# Antibody mutations against a Lactobacillales carboxymuconolactone decarboxylase-like protein

The target was a carboxymuconolactone decarboxylase-like domain-containing protein from Lactobacillales.

Target sequence: MEDRYSQGFNKMESQLGESGKSILASFPEKFEDIGKYILEFVFADLGGRNILEDKYREMITIVSLISQGDTANQLKLHISCALDAGLTENEVAETIIQCVPHVGFPKVLNAISIASFVFEQRNEDENE

Starting antibody Fv, numbered sequentially along each chain: VH: QVQLVQSGAEVKKPGASVKVSCKASGYTSTNYFMHWVRQAPGQGLEWIGYILIRGGLTYYNQKFKNRVTMTRDTSTSTAYMELSRLRSEDTAVYYCARLTPLLFREGKPQYIWGQGTTLTVSS VL: DIQMTQSPSSLSASVGDRVTITCKASQSLYSFFINYLNWYQQKPGKAPKLLIYAASNLQSGVPSRFSGSGSGTDFTLTISPVQAEDFATYYCQQSNKLPYTFGAGTKLELK

Modelled complex:
Amino acid sequence: MEDRYSQGFNKMESQLGESGKSILASFPEKFEDIGKYILEFVFADLGGRNILEDKYREMITIVSLISQGDTANQLKLHISCALDAGLTENEVAETIIQCVPHVGFPKVLNAISIASFVFEQRNEDENE
Amino acid sequence: QVQLVQSGAEVKKPGASVKVSCKASGYTSTNYFMHWVRQAPGQGLEWIGYILIRGGLTYYNQKFKNRVTMTRDTSTSTAYMELSRLRSEDTAVYYCARLTPLLFREGKPQYIWGQGTTLTVSS
Amino acid sequence: DIQMTQSPSSLSASVGDRVTITCKASQSLYSFFINYLNWYQQKPGKAPKLLIYAASNLQSGVPSRFSGSGSGTDFTLTISPVQAEDFATYYCQQSNKLPYTFGAGTKLELK
């Protein structure tokens, strides 16, 4: 019924709201098609599969970003997505801890820094 | 540099429809959202909805249900808003605007408003 | 829908005064490290003009006498010192959840 672009946009909007729209609109003109590929492939094709709930998809994404390294901005975003999708802070922390034997301490230490920032920012908003 | 120029004032009777245009100049990208907002005389601002120019995706404020349709023509860089089954309460100035911030990437957000289109609905 | 309660509805000031306008949201406007709260100035017969985006960021070309603060549900626009051209109506607006919603406005009048 809907095309992949529309399906992807609706999925992205449900998960990221205004932040997702801001990211989409921020690609420079020469890179506009990157937004199309993200909407169609990531959100429609893969995000539209119904075997895993979104919180488990976000857990996989967190582990993948930690393993790649040099992904701090994306890891920060996806930890927020994981919490919005229903992972607890303890579950995110455990996900990071469990990476140690497979990616080593340096990547995990970087991830702890990023997760701590996200947890602190969300707690400051709640206390306000 | 970037401007939104809207079509001229309209006078309509109850039950009619109106289609307002909004031409964007200085844009080369289609990857943006055009929002529509109205303001009744002496009243505040009311958001109607948006259209994502690439792909033509829309979201409408539920208040307008199936009375509003937003479209665009990318070849002329023009967005349209059509409001049907007009009532006297629809008398307002209608604005197009780019309201989505660009906070995660390089470049500054562009918050640009059209000059407004006055609609008068009277019997 | 997120309700935006803006206060005061009007106030009088003299040139040189410090003016504070508040905006309270019925739900948090904080998502992904951003407070999705904008402030606009509107003069009669004109389109709104953006002053502040993301709660505290000054829009390009807006004088530094305008400032925004706050987070979550409580936000403040401050004008100090007020200038003759600042007598206008001010609106807050949230863009965190659809539908986008505006405060009722604050009319700043010359005393």

Nothing was measured: all structures and outcomes here were computed predictions.

## 1. Heavy-chain E106R

Versus the starting design, the heavy-chain E106R mutant was predicted to be a far weaker binder. Glu106, in CDR-H3, had no steady contact with the target, yet with arginine there the antibody could not be placed reliably. The charge reversal may have disturbed the loop, but the contacts offered no explanation. Glu106 stayed.

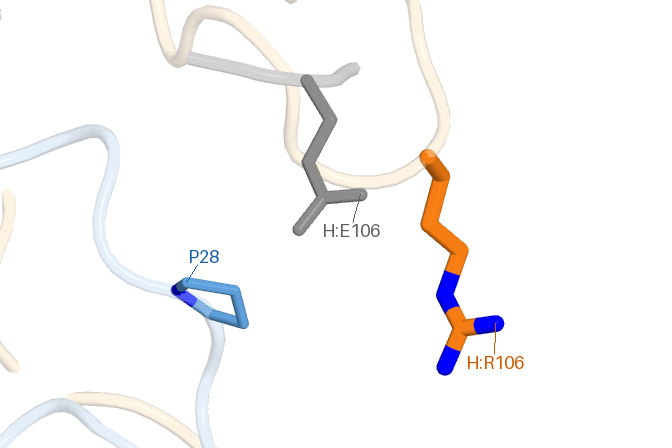
Heavy-chain E106R laid onto the earlier design's pose near target Pro28, with the old side chain gray, the new one orange and the target blue. Throughout, dashed lines are the polar contacts of just the one model drawn; the text counts only contacts that most of the models share.

## 2. Heavy-chain L57Y and light-chain L98I

With heavy-chain L57Y and light-chain L98I, the target was expected to be held about equally tightly. In CDR-H2, Leu57 had rested against target Tyr5, Ser6 and Phe9. The longer tyrosine kept Phe9 and traded the others for packing and hydrogen bonding with target Asn10, perhaps an even exchange. In CDR-L3, Ile98 only grazed target Glu13 and Lys21, as leucine had. Neither mutation was kept.

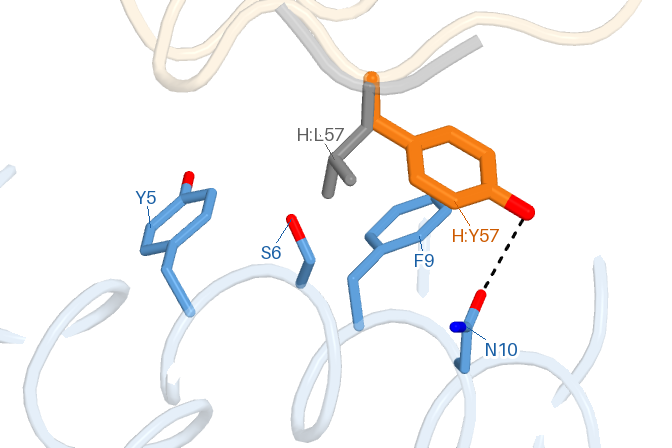
Heavy-chain L57Y with target Tyr5, Ser6, Phe9 and Asn10.

## 3. Heavy-chain F104G and light-chain Y36W

For heavy-chain F104G with light-chain Y36W, the predicted binding outlook was strongly negative. Phe104 in CDR-H3 had leaned on target Ile23, while Tyr36 in CDR-L1 had packed against target Glu18 and hydrogen-bonded to Ser19. The mutant gave no dependable model of the complex, so its contacts could not be read, and neither mutation could be blamed alone. The pair was dropped.

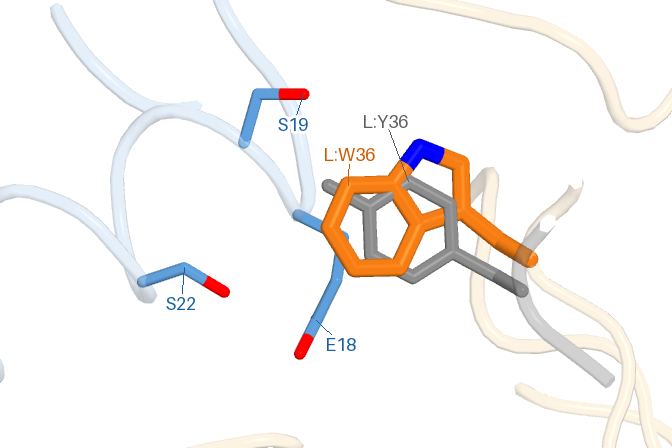
Light-chain Y36W with target Glu18, Ser19 and Ser22.

## 4. Heavy-chain N31R

Adding heavy-chain N31R was predicted to make binding far weaker. Asn31 in CDR-H1 had nestled against target Leu24 and Glu32 and hydrogen-bonded to the Leu24 backbone. With arginine, the antibody's position became uncertain. A bond to backbone demands the right reach, and arginine was plausibly too long, even with an acidic neighbor available. Asn31 was retained.

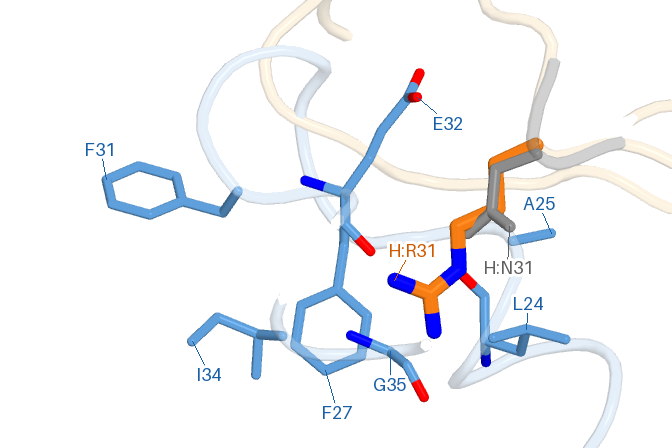
Heavy-chain N31R laid onto the earlier design's pose, among target residues including Leu24, Phe27 and Glu32.

## 5. Heavy-chain F104G

Versus the starting design, still the best design so far, heavy-chain F104G alone was predicted to be about as good a binder. Glycine gave up the ring's contact with target Ile23 and made no lasting replacement, so that packing appeared dispensable. Its loss alone therefore did not account for the third mutant. F104G was not carried forward.

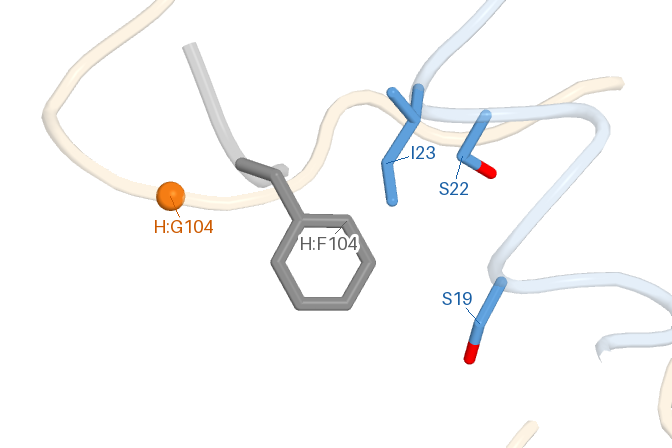
Heavy-chain F104G with target Ser19, Ser22 and Ile23.

## 6. Light-chain Y30W

With light-chain Y30W, the target was expected to be held more tightly. Tyr30 in CDR-L1 had hydrogen-bonded to target Gln121 and lain against Gln121 and Asp125. Tryptophan lost the bond and covered target Gln121 and Arg122, while heavy-chain Tyr50 lost touch with target Lys21. The broader ring probably made a better surface for the long side chains on this helix. This mutant became the best design so far.

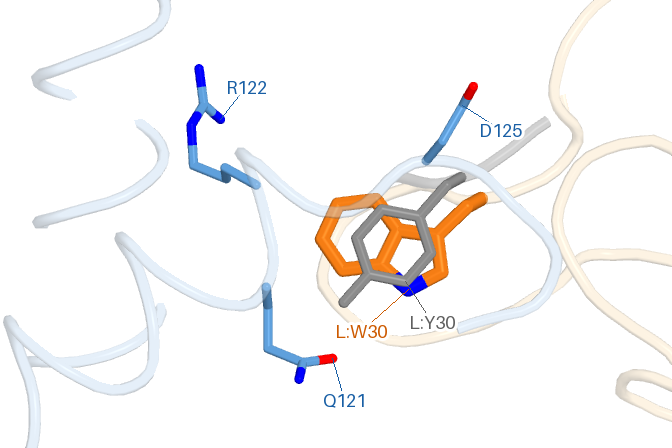
Light-chain Y30W with target Gln121, Arg122 and Asp125.

## 7. Heavy-chain F33W

The computed outlook for heavy-chain F33W was much weaker binding. In CDR-H1, tryptophan touched target Phe9 and Lys21 just as phenylalanine had, but its surroundings shifted. Heavy-chain Asn31 stopped packing against target Leu24, and heavy-chain Leu103 lost its backbone hydrogen bond to target Ser22. New contacts elsewhere with target Tyr5 and Phe9 did not compensate. The larger ring may have crowded an already filled space, and Phe33 stayed.

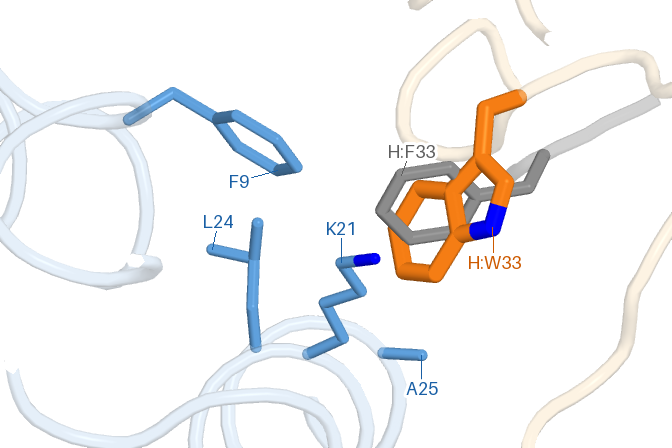
Heavy-chain F33W with target Phe9, Lys21, Leu24 and Ala25.

## 8. Light-chain Y36W

Adding light-chain Y36W to the best design so far was predicted to make binding tighter. Tryptophan replaced tyrosine's hydrogen bonding to target Ser19 with packing and remained against Glu18. Heavy-chain Tyr50 and Thr100 gained contact with target Lys21, and heavy-chain Arg54 formed a salt bridge with target Glu32, suggesting a better seating overall.

Y36W was carried forward. In the third mutant it had been accompanied by heavy-chain F104G and had lacked light-chain Y30W, so its effect apparently depended on the surrounding sequence.

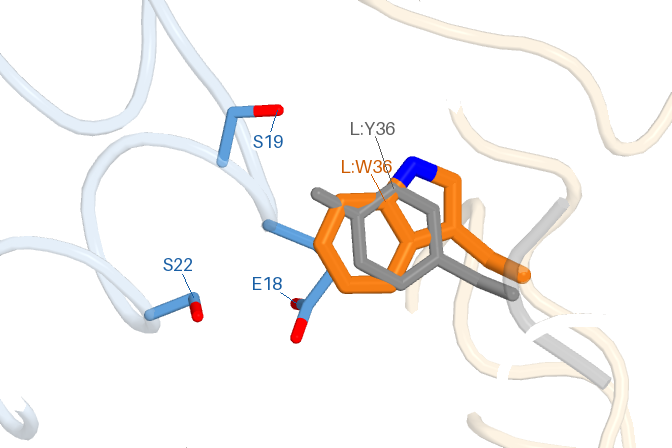
Light-chain Y36W beside target Glu18, Ser19 and Ser22.

## 9. Heavy-chain L103I

Versus the best design so far, the heavy-chain L103I mutant was modelled as a roughly equal binder. This CDR-H3 residue hydrogen-bonded to target Ser22 through its backbone, which isoleucine also did. Although a few contacts shifted elsewhere, the branching of the side chain seemed to matter little. Leu103 remained.

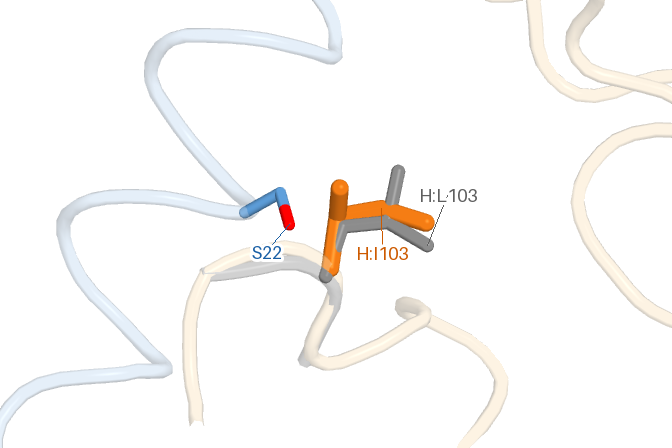
Heavy-chain L103I with target Ser22.

## 10. Heavy-chain L57V and light-chain L98D

With heavy-chain L57V and light-chain L98D, the antibody was expected to hold the target more tightly. The smaller Val57 preserved leucine's contacts with target Tyr5, Ser6 and Phe9, and heavy-chain Tyr50 now reached Phe9 too. Where Leu98 had only brushed the target, Asp98 formed a salt bridge with Lys21, though it also sat near the like charges of target Glu13 and Glu18. Snugger packing, the new charge pair or both could have helped. The mutations were not tested separately, and both were kept.

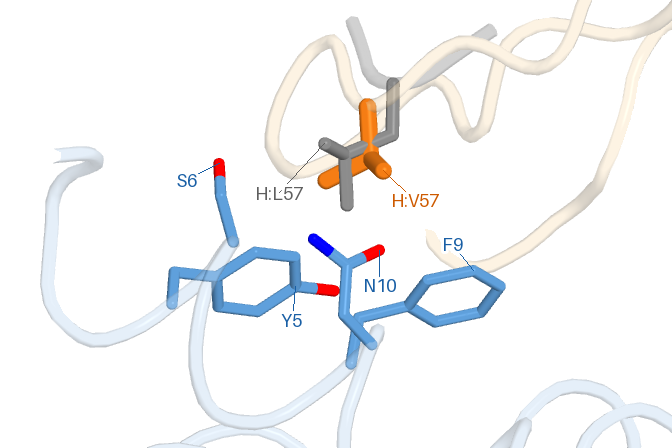
Heavy-chain L57V with target Tyr5, Ser6, Phe9 and Asn10.

## 11. Heavy-chain Y27R

The predicted binding outlook for heavy-chain Y27R was neutral. Tyr27 in CDR-H1 had only skimmed target Glu29, and arginine found no steady partner despite that nearby acid. Some packing elsewhere lapsed without evident cost. The position appeared peripheral, and the mutation was left out.

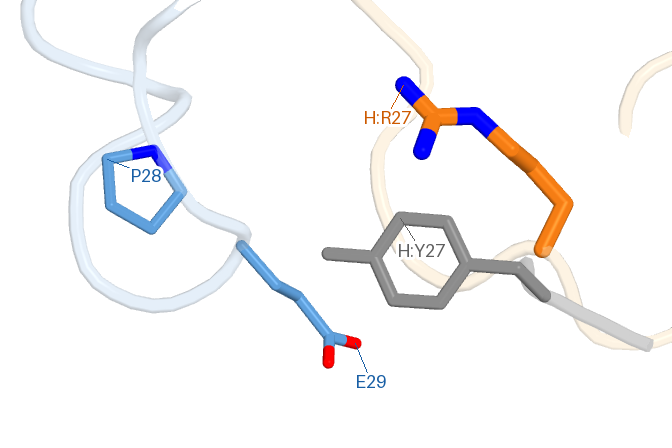
Heavy-chain Y27R with target Pro28 and Glu29.

## 12. Heavy-chain L52M

Adding heavy-chain L52M made little difference to predicted binding. Leu52 in CDR-H2 had touched target Tyr5, Phe9 and Leu24, whereas methionine kept only Leu24, and heavy-chain Thr30 lost a hydrogen bond to target Glu32. Both side chains were hydrophobic and similar in size, but the contacts did not show why these losses were tolerated. Leu52 stayed.

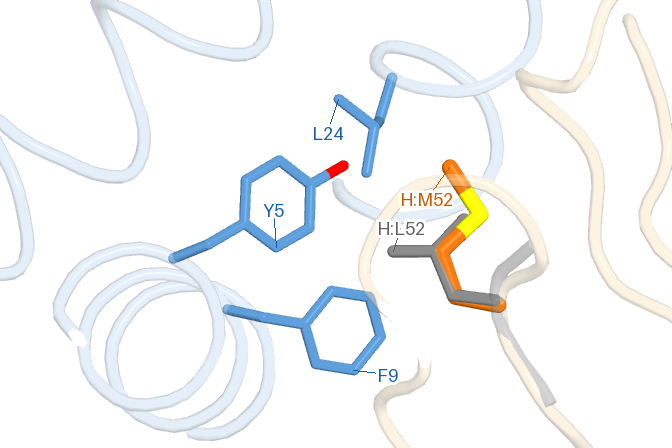
Heavy-chain L52M with target Tyr5, Phe9 and Leu24.

## 13. Heavy-chain R54Y

Compared with the best design so far, the heavy-chain R54Y mutant was predicted to bind about equally well. Arg54 in CDR-H2 had packed against target Tyr5 and Lys36 and formed salt bridges with Glu32 and Asp33. Tyrosine kept the packing, lay against Glu32 and hydrogen-bonded to Asp33. A neutral polar group could apparently stand in for the charge. The design retained Arg54.

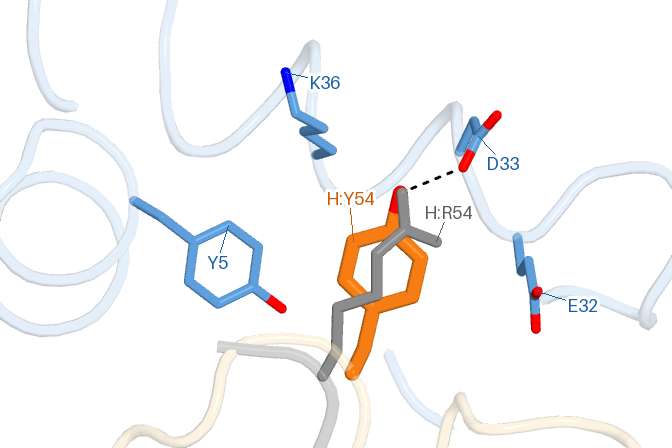
Heavy-chain R54Y with target Tyr5, Glu32, Asp33 and Lys36.

## 14. Heavy-chain R54W and light-chain F33L

With heavy-chain R54W and light-chain F33L, the target was expected to be held far more weakly. Trp54 still touched target Tyr5 and Lys36 but, unlike arginine or tyrosine, engaged neither Glu32 nor Asp33. In CDR-L1, Phe33 had spanned target Lys76, Phe117, Val118 and Gln121, while the smaller leucine reached only Phe117 and Gln121. Either loss, or both, could have been responsible, and neither mutation was adopted.

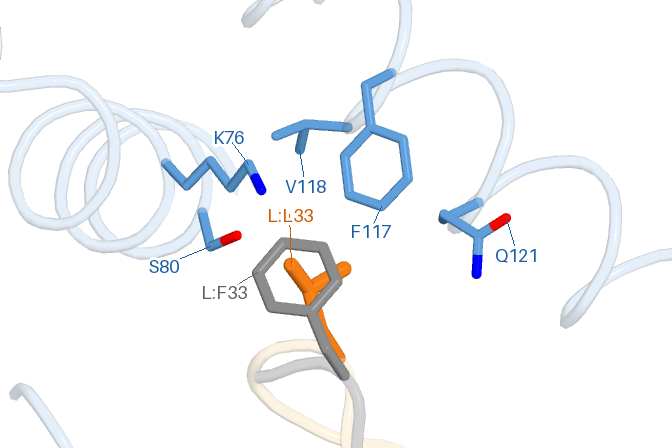
Light-chain F33L with target Lys76, Ser80, Phe117, Val118 and Gln121.

## 15. Heavy-chain R105G and light-chain D98N

For heavy-chain R105G with light-chain D98N, the computed binding outlook was neutral. Arg105 in CDR-H3 had rested on target Ser26, which glycine scarcely reached, and the loop gained packing with target Glu18, Ser22 and Ile23. Asn98 exchanged the salt bridge to target Lys21 for a hydrogen bond to Glu13. Relief from charge repulsion may have offset the lost bridge, though the pairing left that uncertain. Both mutations were set aside.

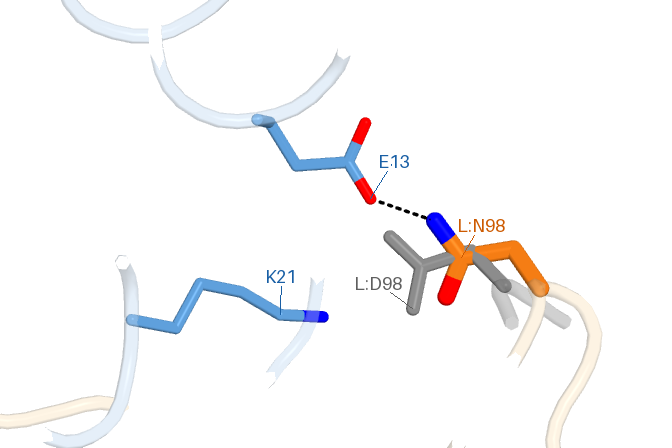
Light-chain D98N with target Glu13 and Lys21.

## 16. Heavy-chain P101A

Adding heavy-chain P101A was expected to leave binding about the same. Pro101 in CDR-H3 had hydrogen-bonded to target Ser22 through its backbone, and alanine did likewise. The loop seemingly did not need proline's rigid ring to present that bond. Pro101 was kept.

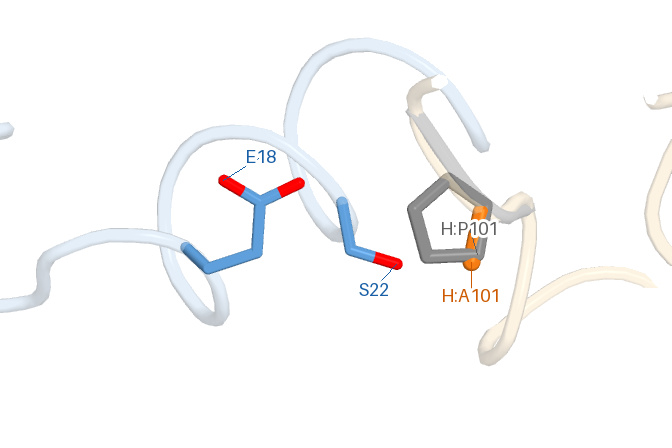
Heavy-chain P101A with target Glu18 and Ser22.

## 17. Heavy-chain Y50D

Versus the best design so far, the heavy-chain Y50D mutant was predicted to be the weaker binder. Tyr50 in CDR-H2 had pressed against target Phe9 and Lys21. Aspartate gained a salt bridge with Lys21 but surrendered that packing. Burying a charge costs favorable interactions with water, and the bridge probably could not repay both this and the missing ring. Tyr50 stayed.

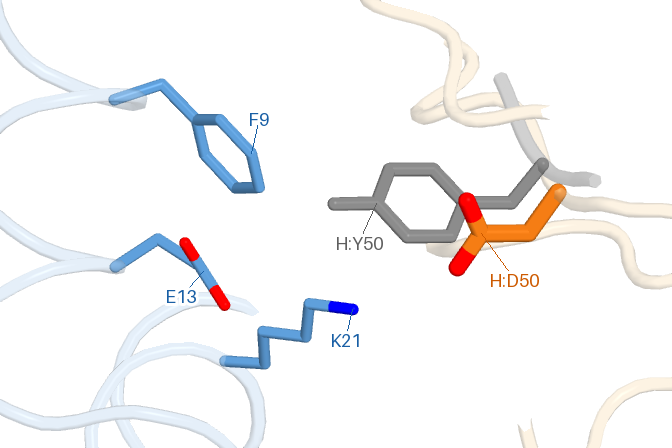
Heavy-chain Y50D with target Phe9, Glu13 and Lys21.

## The final design and what the predictions favored

The best design overall was the tenth mutant, carrying heavy-chain L57V and light-chain Y30W, Y36W and L98D. It was predicted to bind far better than the starting design, with a confidently modelled interface.

Final sequence: VH: QVQLVQSGAEVKKPGASVKVSCKASGYTSTNYFMHWVRQAPGQGLEWIGYILIRGGVTYYNQKFKNRVTMTRDTSTSTAYMELSRLRSEDTAVYYCARLTPLLFREGKPQYIWGQGTTLTVSS VL: DIQMTQSPSSLSASVGDRVTITCKASQSLWSFFINWLNWYQQKPGKAPKLLIYAASNLQSGVPSRFSGSGSGTDFTLTISPVQAEDFATYYCQQSNKDPYTFGAGTKLELK

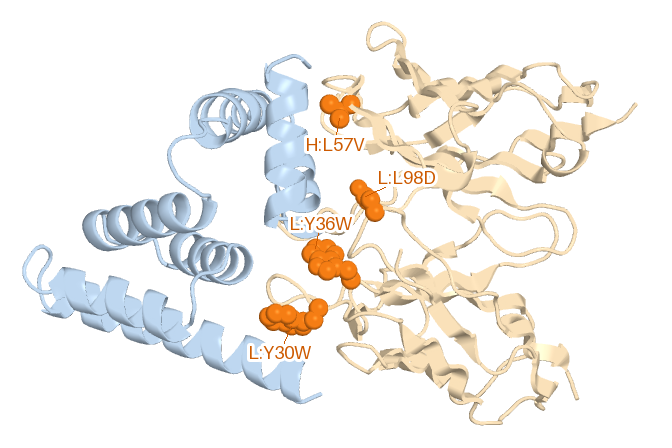
The whole final complex, with the target pale blue, the antibody pale orange and the side chains that differ from the start as orange spheres.

In the light chain, the predictions favored broad aromatic side chains against the target's helices: Trp30 on target Gln121, Arg122 and Asp125 and, in that background, Trp36 on target Glu18 and Ser19. Light-chain Phe32, never varied, covered the patch around target Leu16 and Leu77, and light-chain Phe33 covered target Phe117 and Val118. Near target Lys21, light-chain Asp98 was favored together with the compact heavy-chain Val57, although its charge did not appear essential.

In the heavy chain, the predictions favored a short polar Asn31 at the backbone of target Leu24, and the rings of Phe33 and Tyr50 against target Phe9 and Lys21. Heavy-chain position 52 accepted either hydrophobic residue tried, and position 54 suited arginine or tyrosine, which combined packing with a polar bond to target Asp33. CDR-H3 held target Ser22 largely through its backbone and tolerated several side-chain changes.

The predictions argued against extra bulk at heavy-chain positions 31 and 33, aspartate at 50 and charge reversal at 106. They also disfavored pairing heavy-chain R54W with light-chain F33L and, in the starting design, heavy-chain F104G with light-chain Y36W. Overall, they favored aromatic rings sized to each site, with the surrounding polar contacts left within reach.